# Designing a minibinder against PilG

This site on PilG, a pilus response regulator from Gammaproteobacteria, poses a mixed chemical problem. A binder must cover hydrophobic side chains on helices while satisfying the polar groups of neighbouring loops.

Target sequence: MSTAANFEGIKVVIIDEYKTIRRTAETLLKKAGCQVVTARDGFEGLSRIMEFQPNIIFVTIIMPRLNGYQTCILIRSNQAFKPIPVIILSSCDGLVARILSKIMGATHYMTLPFTRQELLDVIKSYVVDVKKS

Starting binder, 69 residues: MIEKLKRLYKMALKILIKIFKERLKKAGKEERKEIEKEFKKELKYFFKQYAQSMKQMKELEKLRRKLSR

Predicted structure:
Amino acid sequence: MSTAANFEGIKVVIIDEYKTIRRTAETLLKKAGCQVVTARDGFEGLSRIMEFQPNIIFVTIIMPRLNGYQTCILIRSNQAFKPIPVIILSSCDGLVARILSKIMGATHYMTLPFTRQELLDVIKSYVVDVKKS
Amino acid sequence: MIEKLKRLYKMALKILIKIFKERLKKAGKEERKEIEKEFKKELKYFFKQYAQSMKQMKELEKLRRKLSR
Repeated sequence: MSTAANFEGIKVVIIDEYKTIRRTAETLLKKAGCQVVTARDGFEGLSRIMEFQPNIIFVTIIMPRLNGYQTCILIRSNQAFKPIPVIILSSCDGLVARILSKIMGATHYMTLPFTRQELLDVIKSYVVDVKKS
Repeated sequence: MIEKLKRLYKMALKILIKIFKERLKKAGKEERKEIEKEFKKELKYFFKQYAQSMKQMKELEKLRRKLSR
């Protein structure tokens, strides 16, 4: 992964209950040139997705009111959002969590904590490389 | 939505059971106890997630019905 990869203008939504995770990811991605919007729960997240029209979505499994699995289902049920990559974030690395993520329509599963490089690698794989311009 | 969610959880449960049945089939005597312990742990997590998801979704559907009127 070199500085030649271009993240400029990539729109990212990050949905996580905890401010520290939202701020860390936001800081890393904005420094790389991404446009970033955050949300504290699945309801706010869905609103942000409609308004912002992101290229990629990161969502945490464990959240109050609407968990990450349900959020993923709702994203996939809307034709306008269905093709957007949805990356599930979880500190749990169990078999059920991975099965549920796949069945609920997630694109990829990442474990917490993540590094800057891991975060950028995922965006490169699912957004930059797919654009092929 | 609730019915779709139930179907997806049911599918996940079937996959989980199939995986552990295959692992137990291939397991020796010493491995079997550890596999069963892991299965119980995963099953507990599964039903916990199912219960939470059903509760959250029922509340969402209730709110949507109120707002759509």

The binder's first helix lies along the target's Leu95, Ile99, Leu100, Ile103 and Met104, while its second runs from target Val96 to Asn67 and Gln70. All structures and changes in binding here are computed, not measured. Each step is compared with the baseline, the best design so far.

Step 1. What do the binder swaps Glu42→Met, Tyr45→Trp and Gln56→Ala do? Glu42 hydrogen-bonds to the target backbone at Leu95 and Val96, Tyr45 touches target Cys92, Val96 and Ala97, and Gln56 bonds to target Met63 and Asn67. Prediction: a large loss. No reliable complex emerges, possibly because two sets of hydrogen bonds disappear together.

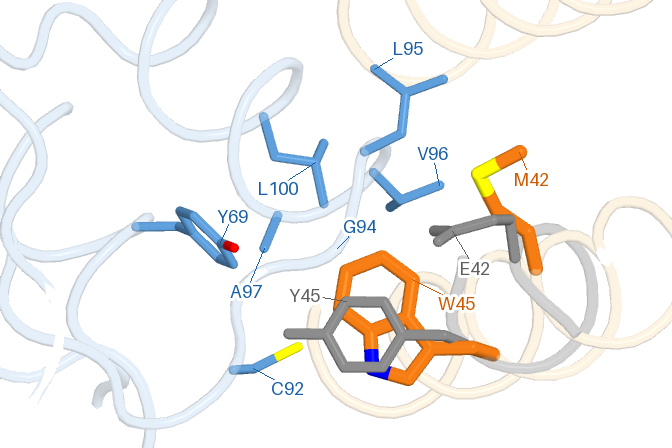
Tyr45→Trp and Glu42→Met laid onto the earlier pose, with old side chains gray, new ones orange, and target residues including Leu95 and Val96 blue. Here and below, any dashes link polar atoms that lie close in one sampled model; the text counts only contacts that most of the models share.

Step 2. How do Leu5→Phe and Gln49→Phe fare? Leu5 rests on target Met104, while Gln49 grazes target Asn67, Tyr69 and Leu100. Prediction: the design ranks worse. Phe5 meets target Gln70 and Ile73, and Phe49 reaches target Ile61 and Ile62, but binder Met1 and Gln56 lose contacts. The rings may disturb the surrounding fit.

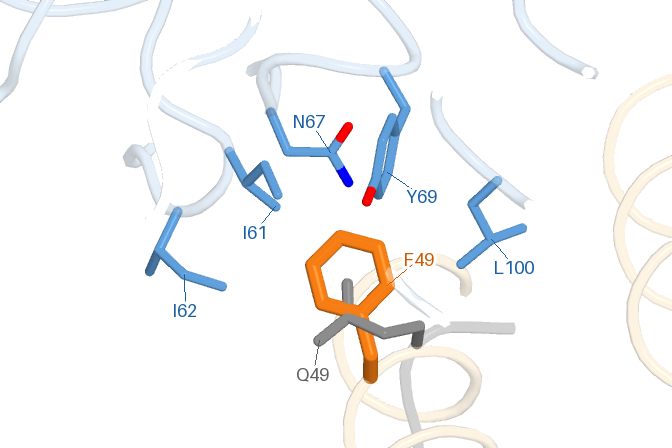
Gln49→Phe beside target Ile61, Ile62, Asn67 and Tyr69.

Step 3. What follows from Leu16→His and Ser53→Asp? Leu16 touches target Leu95, Val96 and Ile99, and Ser53 hydrogen-bonds to target Asn67 and Gln70. Prediction: binding is far less likely, by the model. The binder's placement becomes uncertain. Burying a polar ring or a carboxylate could be costly.

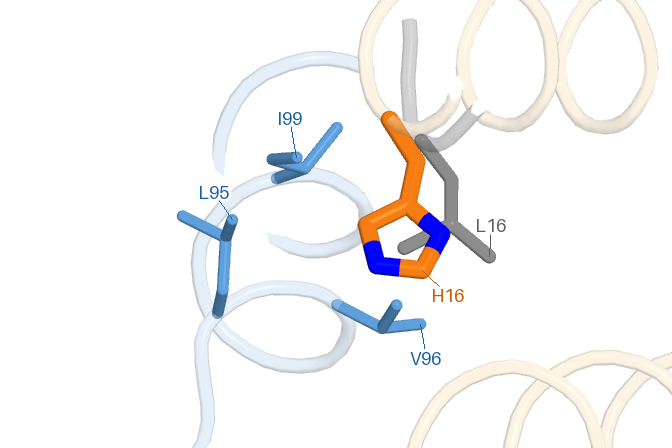
Leu16→His beside target Leu95, Val96 and Ile99.

Step 4. What about Leu8→Tyr, Glu42→Leu and Gln56→Glu? Leu8 sits against target Ile73, Ile103 and Met104, and the other two bond to the target backbone. Prediction: a strongly negative effect. There is no dependable structure to inspect, but leucine cannot replace Glu42's hydrogen bonds, and glutamate lacks Gln56's donor group.

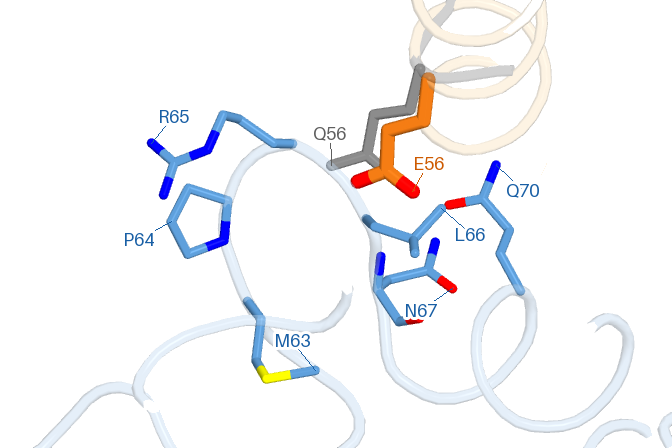
Gln56→Glu laid onto the earlier pose, near target Met63, Arg65 and Asn67.

Step 5. Where do Tyr9→Arg, Leu16→Val and Ser53→Glu lead? Tyr9 covers target Leu100 and Met104, Leu16 lies on the adjoining hydrophobic patch, and Ser53 bonds to target Asn67. Prediction: the design ranks far worse. It finds no convincing position, perhaps because it adds charges while trimming hydrophobic cover.

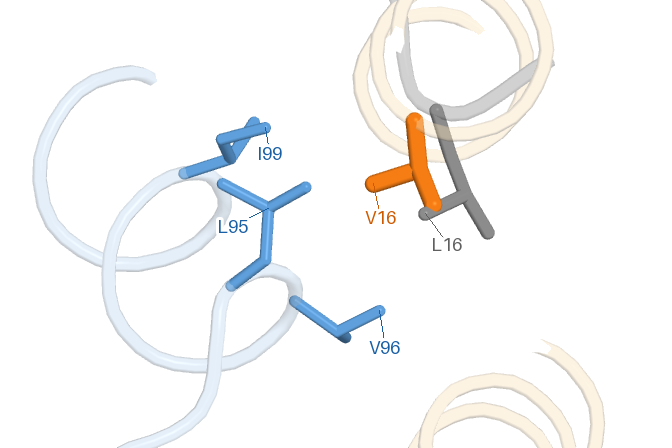
Leu16→Val beside target Leu95, Val96 and Ile99.

Step 6. What happens with Ile15→Ala, Phe20→Met and Glu42→Pro? Ile15 touches target Ile99 and Ile103, Phe20 meets target Leu95, and Glu42 holds the nearby backbone. Prediction: the modelled interface deteriorates. Ala15 and Pro42 only brush the target, and Met20 makes no lasting contact. Lost packing and hydrogen bonds probably both contribute.

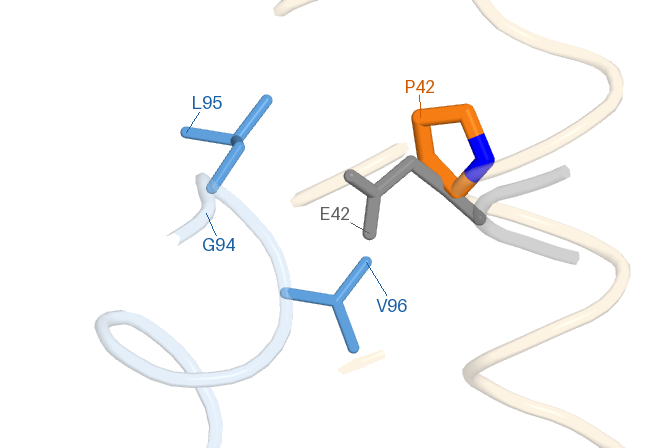
Glu42→Pro beside target Gly94, Leu95 and Val96.

Step 7. How do Tyr9→Trp, Ile15→Phe and Tyr45→Asn compare? The original residues cover target Leu100, Ile99 and Val96, respectively. Prediction: a steep loss. No trustworthy complex is available to explain it, though larger rings may crowd the first helix while asparagine leaves hydrophobic surface bare.

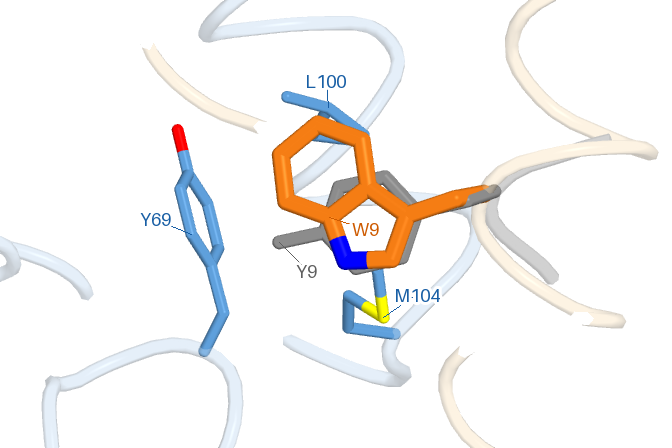
Tyr9→Trp beside target Tyr69, Leu100 and Met104.

Step 8. What comes of Leu8→Lys, Leu16→Phe and Phe46→Tyr? Leu8 touches target Ile73, Ile103 and Met104, while Leu16 and Phe46 share target Val96. Prediction: a gain, and all three swaps enter the baseline. Lys8 keeps leucine's contacts and hydrogen-bonds to the backbone of target Ile103. Phe16 covers target Leu95 and Val96, and Tyr46 stays on the latter. Elsewhere, binder Tyr45 gains a bond to target Tyr69, while binder Phe20 leaves target Leu95. The added bonds may help, but no swap can be credited alone.

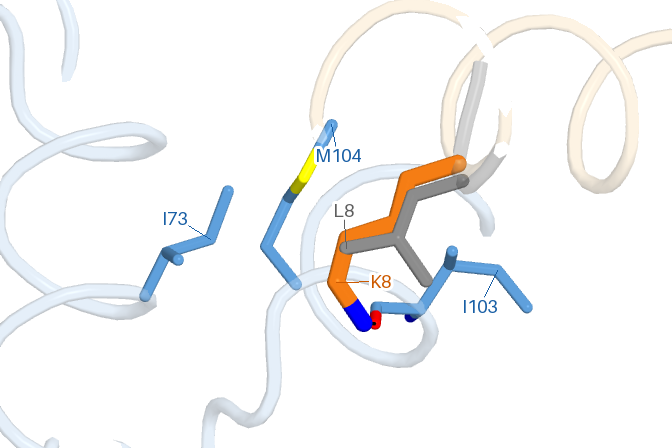
Leu8→Lys beside target Ile73, Ile103 and Met104.

Step 9. What do Ala12→Pro, Gln56→Asn and Leu60→Ile bring? Ala12 sits on target Leu100, Gln56 bonds to target Met63 and Asn67, and Leu60 meets target Phe43. Prediction: the design ranks far worse. Its placement is unresolved. Proline probably disrupts the first helix, and asparagine may fall short of the target loop.

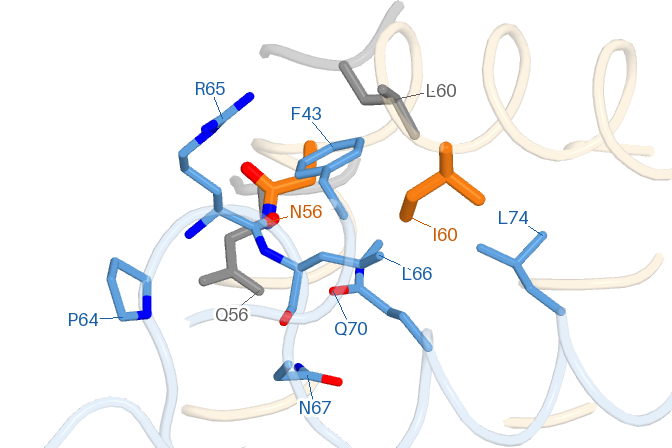
Gln56→Asn and Leu60→Ile near target Phe43, Arg65 and Asn67.

Step 10. What is the effect of Met11→Phe, Ile15→Arg and Tyr45→Val? Met11 and Ile15 share target Ile103, while Tyr45 bonds to target Tyr69 and covers the patch around target Val96. Prediction: the effect is negative. Phe11 keeps its contact, but Arg15 approaches target Lys102 and Val45 scarcely reaches the surface. Charge repulsion and the missing tyrosine are both plausible causes.

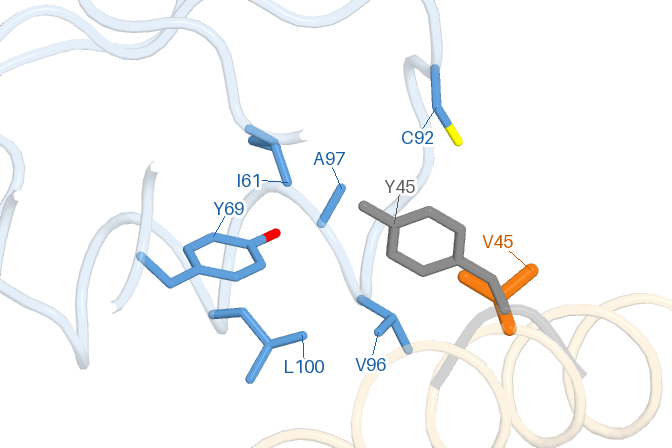
Tyr45→Val near target Tyr69, Cys92, Val96 and Ala97.

Step 11. How do Gln49→Met and Met57→Gln play out? Gln49 now rests on target Tyr69, and Met57 on target Gln70. Prediction: the modelled interface improves, and both swaps carry forward. Met49 adds contacts with target Ile61 and Ile62, while Gln57 hydrogen-bonds to target Gln70. Each seems to match its surroundings, with a flexible nonpolar chain against isoleucines and an amide facing an amide.

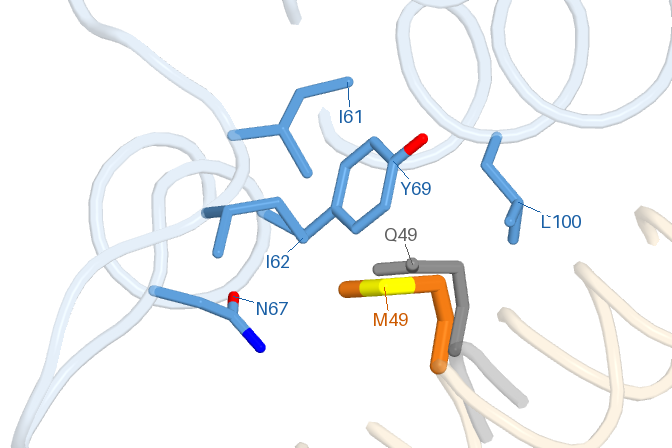
Gln49→Met beside target Ile61, Ile62 and Tyr69.

Step 12. What results from Met1→Phe, Lys8→Gln and Ser53→Gly? Met1 and Lys8 both touch target Ile73, and Ser53 bonds to target Asn67 and Gln70. Prediction: binding is less likely, by the model. Gln8 keeps the bond to target Ile103, but neither it nor Phe1 covers target Ile73, and Gly53 loses the bond to target Asn67. Either gap could matter.

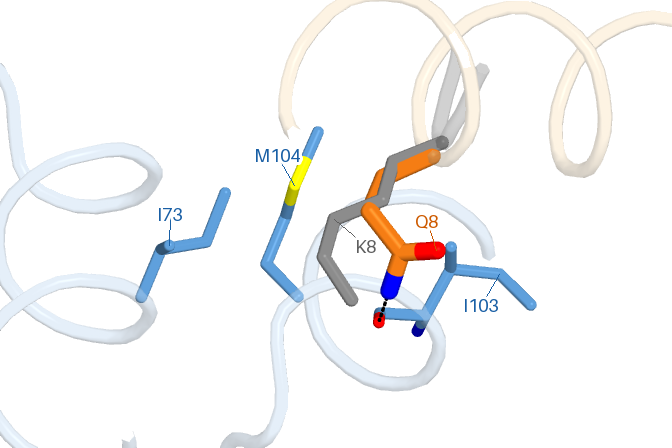
Lys8→Gln beside target Ile73, Ile103 and Met104.

Step 13. Where do Lys4→Ala and Leu5→Tyr leave the design? Lys4 skims target Ile73 and Ser77, and Leu5 touches target Met104. Prediction: about level, so the baseline stays. Ala4 has no stable contact, while Tyr5 adds target Gln70 and Ile73. Hydrogen bonds lost at binder Lys8 and Ser53 may offset that packing.

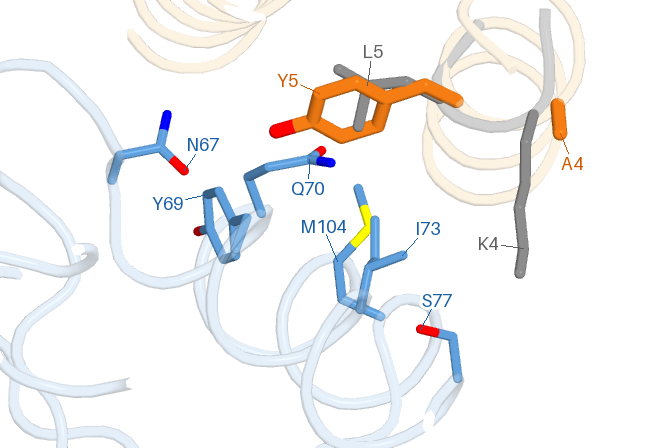
Leu5→Tyr and Lys4→Ala near target Gln70, Ile73, Ser77 and Met104.

Step 14. What happens with Lys8→Tyr and Leu60→Met? Lys8 both packs and bonds at target Ile103, and Leu60 touches target Phe43. Prediction: essentially no change, and neither swap is kept. Tyr8 retains the packing without the bond, and Met60 shifts to target Leu66. This tolerance suggests that step 4's loss owes more to binder positions 42 and 56.

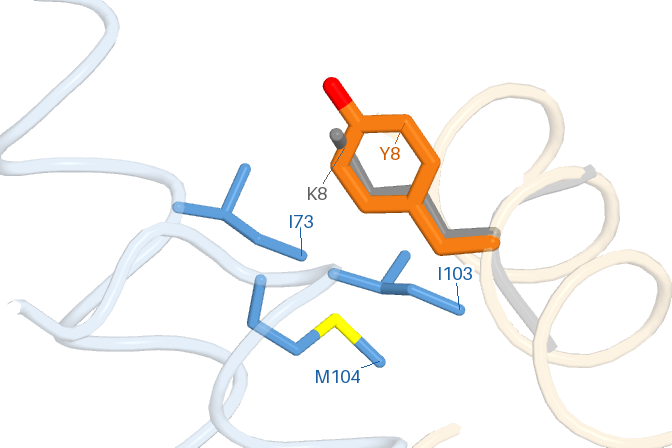
Lys8→Tyr beside target Ile73, Ile103 and Met104.

Step 15. How do Lys41→Arg, Ser53→Thr and Met54→Ile fare? Of these, only Ser53 steadily engages the target, at Asn67 and Gln70. Prediction: a roughly neutral effect, leaving the baseline in place. Thr53 keeps the bond to target Asn67, presumably through its hydroxyl, and the other two remain uninvolved. Binder Gln56 trades its bonds to target Asn67 for the backbone of target Arg65.

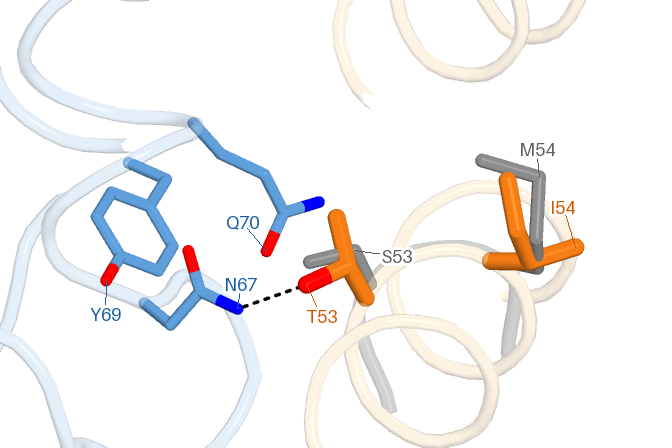
Ser53→Thr and Met54→Ile with target Asn67, Tyr69 and Gln70.

Step 16. What do Ile2→Leu, Tyr9→Phe and Met49→Glu do? Ile2 has no lasting contact, Tyr9 covers target Leu100 and Met104, and Met49 lies against target Ile61, Ile62 and Tyr69. Prediction: a loss. Leu2 stays clear and Phe9 adds target Tyr69, but Glu49 hardly reaches methionine's partners, and binder Tyr45 and Ser53 lose hydrogen bonds. A charge facing isoleucines is the likeliest cause.

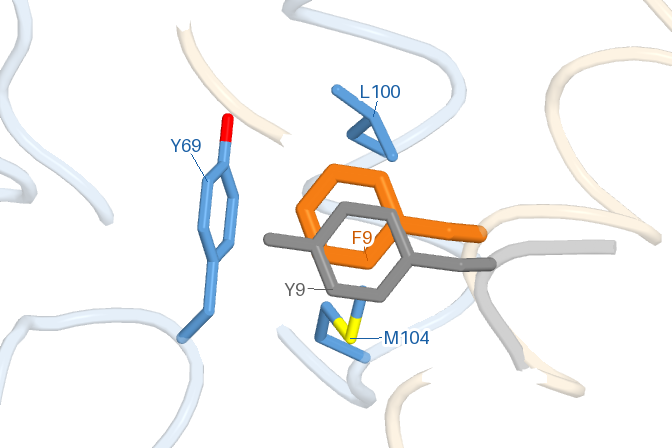
Tyr9→Phe beside target Tyr69, Leu100 and Met104.

The best design comes from step 11 and ranks far better than the start in predicted binding. It carries Leu8→Lys, Leu16→Phe, Phe46→Tyr, Gln49→Met and Met57→Gln.

Final sequence: MIEKLKRKYKMALKIFIKIFKERLKKAGKEERKEIEKEFKKELKYYFKMYAQSMKQQKELEKLRRKLSR

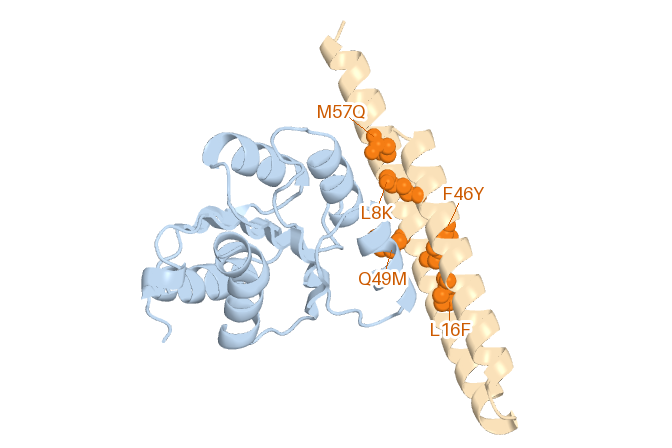
The final complex, with the target pale blue, the binder pale orange, and side chains that differ from the start as orange spheres.

The predictions favor a hydrophobic face on the binder's first helix, with Tyr9, Ala12, Ile15 and Phe16 covering the target from Leu95 to Met104. Binder position 8 suits a side chain that reaches target Ile73, as lysine and tyrosine do. On the second helix, they favor Glu42 accepting backbone hydrogen bonds, Tyr45 both packing and bonding, and a flexible, nonpolar Met49. Around target Asn67 and Gln70, they favor a small hydroxyl at binder position 53 and glutamines at 56 and 57.

Because the swaps come in groups, these preferences are inferences. The predictions argue against prolines in the contact helices, charges at binder positions 15, 49 and 53, smaller residues at 45, and giving up the hydrogen-bonding groups of Glu42 and Gln56.